A methionine on a loop lay at the centre of this site, with a phenylalanine and two arginines nearby. The target was a nuclear transport factor 2 family protein from Actinomycetota, possibly a single domain of it, and the binder was an antibody Fv. All structures and binding effects described here were computed, and none was measured in a laboratory.

Target: MAEPEIERLLARYCQRCDDGDWEAFAELFAVDARFVVMGRTSEGRAAIRAFLEGSMPPERRGKHLIAQSDVEVDASGDTAFAVTDFTFVAKVDGGYAITSAGRYHDDLRRDAGGEWRFARREIRFL

Starting design: VH: EVQLQESGAELMKPGASVKISCKATGYDIKLAGNEWIKQRPGHSLEWIGEIFPLLDLTYYNEKVKGKVTFTADASSNTAYMQLSSLTSEDSAVYYCARPSNDSIYWGQGTTLTVSS VL: DIELTQSPATLSVTPGDSVSLSCRASQSVGYNLHWYQQKSHESPRLLIKYADELQSGIPSRFSGSGSGTDFTLSINSVETEDFGVYFCQQKYGLPYTFGGGTKLDIK

Predicted starting complex, target first:
């Protein structure tokens, strides 16, 4: 079943981004992947890493929390779509706050080695 | 409907600072990127940079490093570009623009004239 | 910076003519090349995105082609409303850059 591996991919995005593990983060994406946010498209692992690393310096890191994903694997078993609600929790004075929320719209692709990767992720903020 | 309304023409002296506004309607400026583009008379367009307010992320063209500052005010739904230490080379039309997945929306342009 | 070179600088034509405008990038930009039209005293208008995708509301006489470093905007049967300046833009790498423009004039 592809869904457990896909759910692991979705979780790893959040954890690697939150930890600033940018090398391992970039590997979650296909080499030709696209990342779409707020009208901007970043193409390829290097551009995607540069954008996310720029948006998540150490002092602004928090936790991306995702809900259960709605995953549809195509008949071939090699591509899928996922739709996932998310919230971002940041440290604030006196505790934690949700500072953003939205939805991930994902095109996923299994590579030649059988590894699931993002082919495209679009973030739509609430 | 998405619209961007820029502030009116400015006549400034060298060495002064100016703040050009770009008021958005039809969407929440905090949730979108906002680009700034310069066009000197008879010249091509020059990308100045882009702000992503929700992400607290700003990109500037290296050619304008130290010259411009972008901000966005969610309560007035307005983006701003401040230019400092004005020279005659800053005389231009300045556009704000909002890229989206399917298109790009442009403000009407703000003419800045810097003269002694 | 990725330099975009447009040619010709000026093109004088009669309505009904078909024309091609060239944009060459100093390095590959893949398909991340976009075409704008600007009329006097107006904001630029996006015509073509990603080399060949026609924007909604733009007449089908406009088309784009190319990839990598060489790109073409074609106007089949120019109309009087098409006169103005045409710019290409790359959004492949920062800073984003525009070409110098091609002015399409009535003959």

Numbering is sequential along each chain. Binder residues carry the prefix VH or VL, and unprefixed residues belong to the target. At the start, CDR-H2 covered the methionine, Met38, and the helical Phe51, while reaching Arg40 and Arg60.

## Trial 1

VH L55D and D56E with VL Y50F were predicted to bind far worse than the starting design. No reliable pose emerged. VH Leu55 had rested against Met38, Phe51 and Ser55, where a carboxylate would probably be costly to bury, though the other mutations may have contributed.

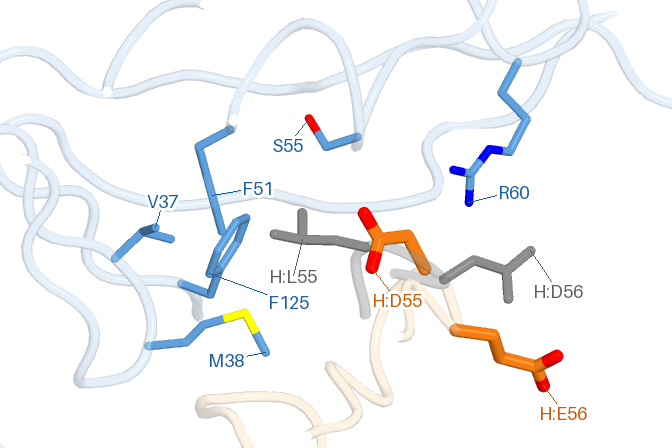
VH L55D and D56E are overlaid on the earlier pose near Met38, Phe51 and Arg60, with old side chains gray, new ones orange and target residues blue. Only one of the repeated predictions is pictured each time, with dashes for its possible hydrogen bonds; the text follows the consensus of the predictions, so the two can differ.

## Trial 2

The combination of VH E50W, L55E and P99E was far inferior by the score. Its placement was uncertain. An acid again replaced VH Leu55, another replaced the proline against Gly39, and a bulky ring arrived beside Arg40. Any of these could have disturbed the fit.

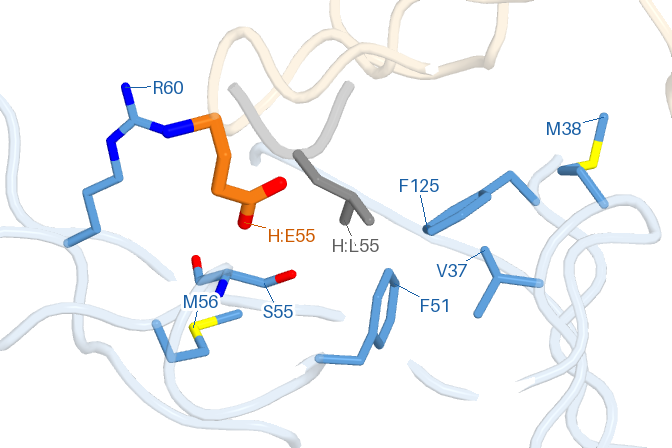
VH L55E is shown near Met38, Phe51 and Arg60.

## Trial 3

VH F52E and L57I were predicted to diminish binding sharply. The variant could not be docked with confidence. VH Phe52 had contacted Met38, Arg40 and Phe51, and glutamate was plausibly too polar for that pocket. Isoleucine also reshaped the side chain lying along Phe51, Gly54 and Ser55.

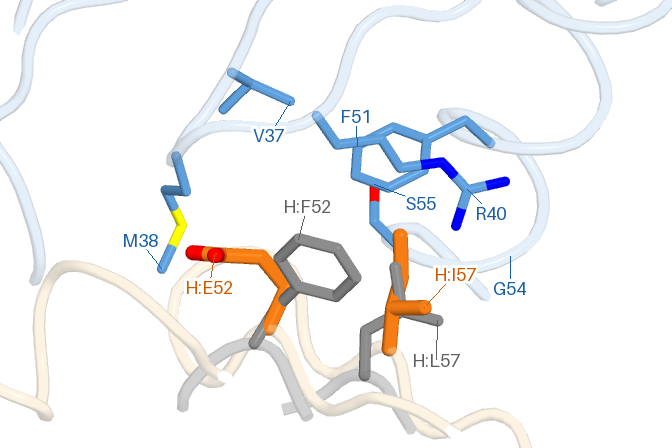
VH L57I and F52E are overlaid on the earlier pose beside Met38, Arg40 and Phe51.

## Trial 4

With VH L31R and G33Y and VL N32G, the design was predicted to bind much worse. It had no dependable pose. VH Leu31 and VL Asn32 had only grazed the target, but VH Gly33 in CDR-H1 had made a backbone-to-backbone hydrogen bond with Met38. Tyrosine may have obstructed so close an approach.

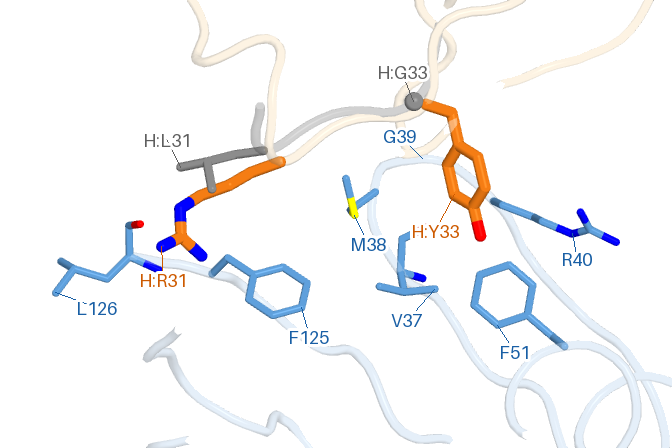
VH G33Y and L31R are overlaid on the earlier pose near Met38, Gly39 and Phe125.

## Trial 5

VH G33V with Y59T proved far inferior by the score. Valine touched Arg40, but the backbone bond to Met38 vanished, and VH Leu54 and Leu55 lost contact with the methionine. Threonine did not maintain the tyrosine's packing on Arg40 and Phe51. Both mutations probably loosened the central fit.

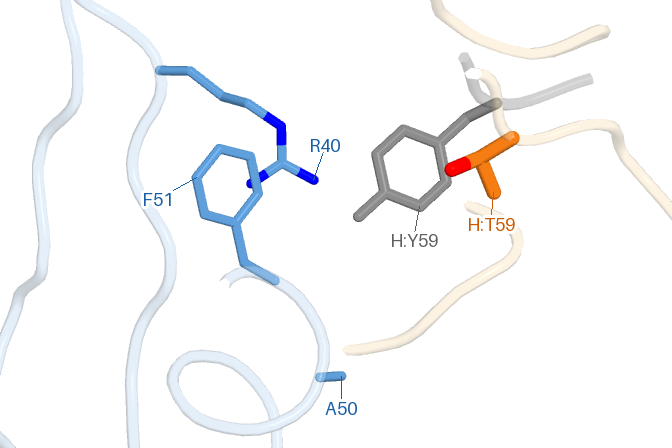
VH Y59T is shown beside Arg40 and Phe51.

## Trial 6

VL Y96L left predicted binding essentially unchanged. This CDR-L3 tyrosine had only brushed Arg40, and leucine made no lasting contact. Elsewhere, new contacts from VH Tyr59 and VL Tyr50 may have offset lost polar links to Arg60 and Glu122. The starting design remained the running best.

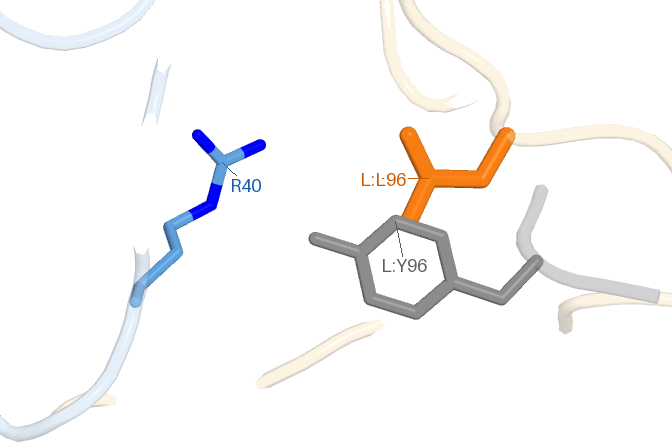
VL Y96L is shown near Arg40.

## Trial 7

Together, VH L57P and N101T and VL Y96A were predicted to diminish binding greatly. No trustworthy pose was found. Proline may have distorted CDR-H2 where leucine had lain along the Phe51 helix, and threonine replaced the CDR-H3 asparagine that had hydrogen-bonded to Glu122.

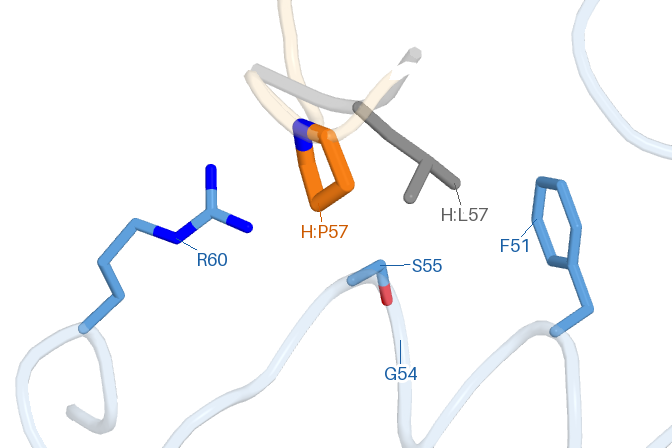
VH L57P is overlaid on the earlier pose against Phe51, Gly54 and Ser55.

## Trial 8

VH A32I, F52L and Y59W were predicted to bind far worse. The pose was again unresolved. The mutations enlarged a residue near Met38 and changed both aromatics against Arg40 and Phe51. Crowding was possible, but no single cause could be identified.

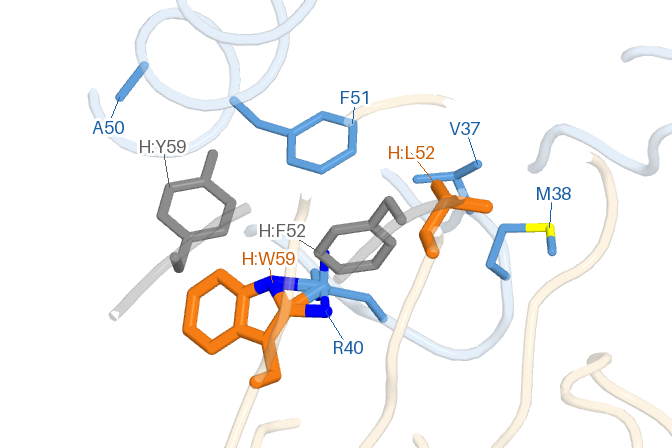
VH F52L and Y59W are shown around Met38, Arg40 and Phe51.

## Trial 9

A variant carrying VH G33P, L54F and P99L was greatly inferior by the score. It lacked a convincing pose. Proline has no backbone NH to donate and may have disrupted the bond to Met38. Phenylalanine also added bulk where VH Leu54 had fitted among Met38, Ser100 and Phe125.

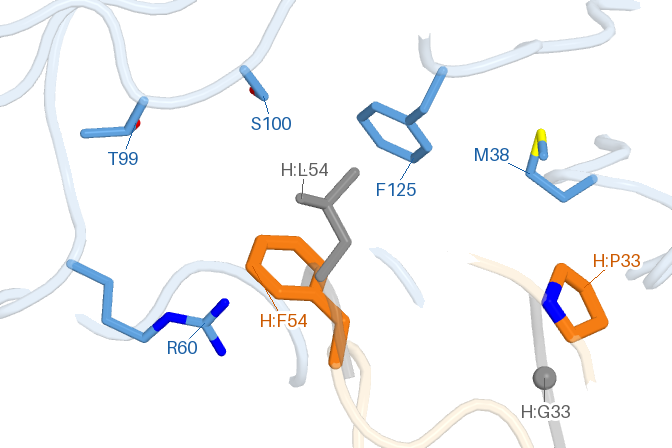
VH L54F and G33P are shown near Met38, Ser100 and Phe125.

## Trial 10

VH K30R and D56S were predicted to boost binding. Serine gave up the aspartate's salt bridge with Arg60, yet kept the packing and the hydrogen bond from its own backbone. VH Arg30, like the lysine, scarcely reached Met38, while VL Tyr96 gained a hydrogen bond to Arg40. The Arg60 salt bridge thus appeared dispensable, and both mutations entered the running best.

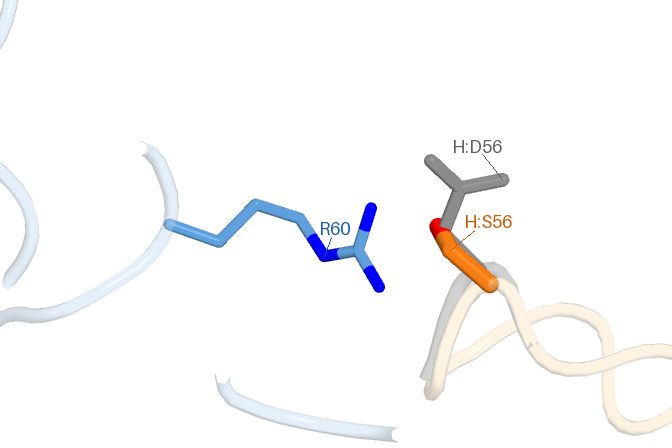
VH D56S is shown beside Arg60.

## Trial 11

VH S56E with VL L94Q was inferior to the running best by the score. Glutamate restored a salt bridge with Arg60 but lost the backbone hydrogen bond, and glutamine stayed as marginal to Arg40 as leucine had been. Charge pairing at Arg60 was apparently not enough to improve this variant.

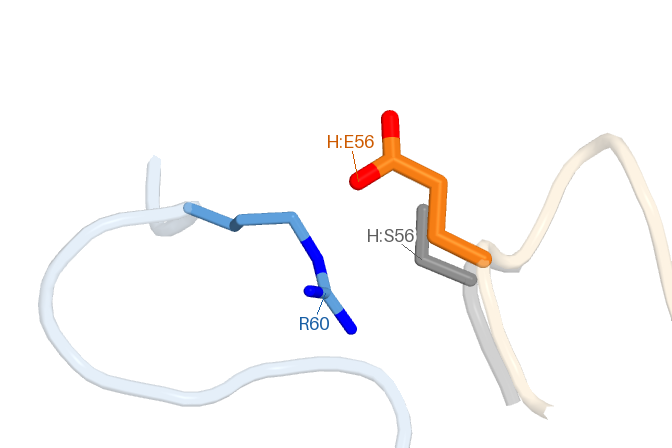
VH S56E is shown beside Arg60.

## Trial 12

VH F52L and P99T with VL G93S were predicted to bind better. Leucine kept the packing on Met38 and Phe51, though not Arg40. Threonine still lay against Gly39, and VL Ser93 made no stable contact. VH Ser56 lost its backbone bond to Arg60, and VH Tyr59 left Phe51.

However, VH Asn101 gained packing on Val37 and Glu122 and a hydrogen bond to the Met38 backbone, so removing the proline may have let CDR-H3 settle closer. All three mutations were kept. The presence of F52L here suggested that it had not by itself caused the outcome of trial 8.

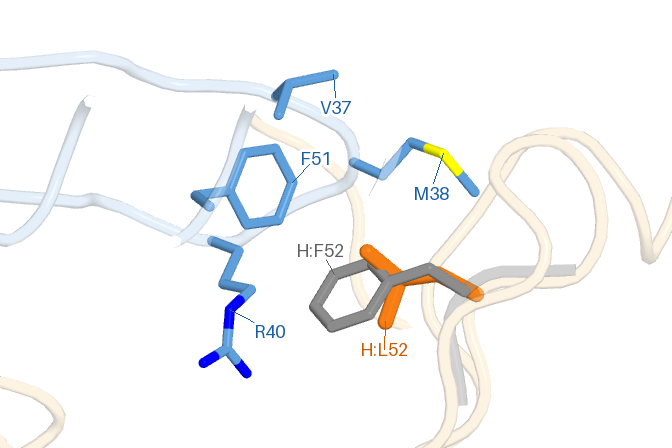
VH F52L is shown among Val37, Met38, Arg40 and Phe51.

## Trial 13

On its own, VL L94D was predicted to boost binding. Leucine had hardly reached Arg40, whereas aspartate formed a salt bridge with it. The negative charge probably supplied what neither leucine nor glutamine could, and this variant became the running best.

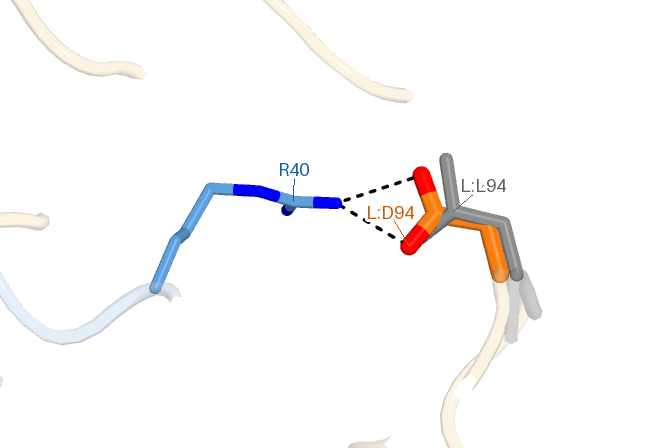
VL L94D is shown beside Arg40.

## Trial 14

The single mutation VH S100R was predicted to diminish binding. The CDR-H3 serine had lightly touched Met38 and Gly39, while arginine reached the Phe125 backbone with a hydrogen bond. VH Gly33 lost its bond to Met38, VH Leu55 left Phe125, and VH Asn101 traded Val36 for Arg124. The long side chain seemingly gained its contact by displacing more useful ones.

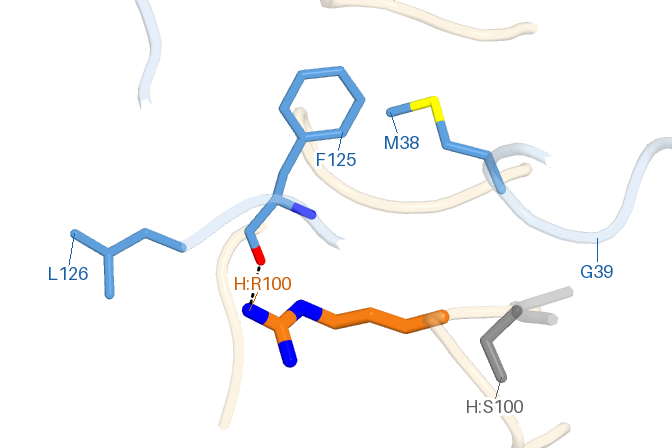
VH S100R is shown near Met38, Gly39 and Phe125.

## Trial 15

VH L52R with VL Y31G and Y96W was predicted to bind far worse. In the running best, VH Leu52 lay against Met38, Arg40 and Phe51. Arginine kept only the Arg40 contact, bringing like charges together and probably causing repulsion. Tryptophan replaced the tyrosine's hydrogen bond to Arg40 with packing, and VL position 31 remained peripheral.

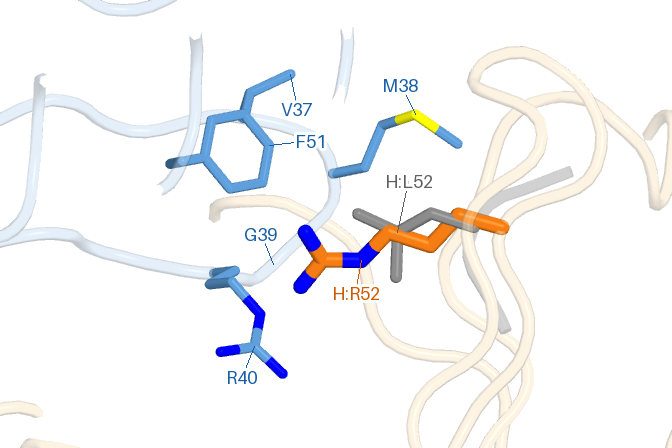
VH L52R is shown near Met38, Arg40 and Phe51.

## Trial 16

VH S56G with VL D94T and Y96W was inferior by the score. Glycine lost the serine's hydrogen bond to Arg60, threonine lost the salt bridge with Arg40, and tryptophan again leaned on Arg40 without hydrogen-bonding. Packing apparently could not replace these polar contacts.

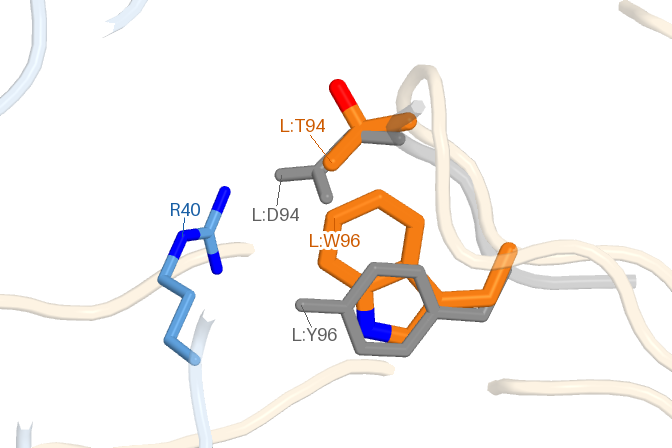
VL Y96W and D94T are shown beside Arg40.

## The overall best design

The variant from trial 13 was the overall best, with a confidently modelled interface and far better predicted binding than the start. It carried VH K30R, F52L, D56S and P99T, and VL G93S and L94D.

Final design: VH: EVQLQESGAELMKPGASVKISCKATGYDIRLAGNEWIKQRPGHSLEWIGEILPLLSLTYYNEKVKGKVTFTADASSNTAYMQLSSLTSEDSAVYYCARTSNDSIYWGQGTTLTVSS VL: DIELTQSPATLSVTPGDSVSLSCRASQSVGYNLHWYQQKSHESPRLLIKYADELQSGIPSRFSGSGSGTDFTLSINSVETEDFGVYFCQQKYSDPYTFGGGTKLDIK

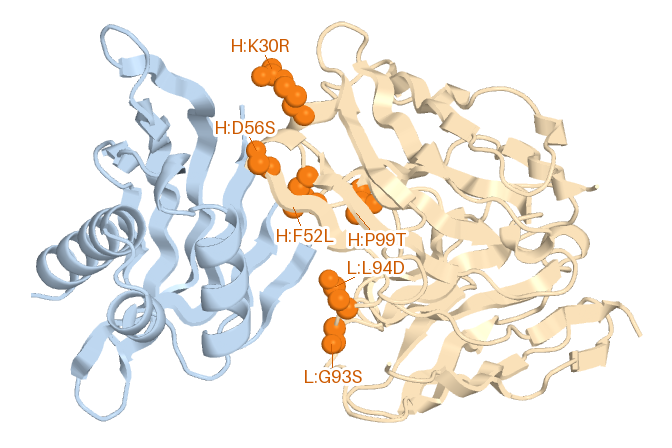
The whole final complex is shown with the target pale blue, the binder pale orange and the side chains that differ from the start as orange spheres.

## What the target wanted

The predictions favored nonpolar side chains over Met38, Phe51 and Phe125, supplied by leucines at VH 52, 54, 55 and 57. They favored glycine at VH 33 for its backbone bond to Met38, and small residues at VH 99 and 100 beside Gly39. Next to these, VH Asn101 hydrogen-bonded to the target backbone and Glu122.

Arg40 was best served by acidic and hydrogen-bonding partners: VH Glu50, VL Tyr96 and especially VL Asp94, the only improvement isolated by a single mutation. At Arg60, a neutral hydrogen-bonding serine at VH 56 sufficed.

The changes to avoid, mostly inferred from combined mutations, were charges at VH 52 or 55, any side chain at VH 33, a long arginine at VH 100, and the loss of polar partners around Arg40.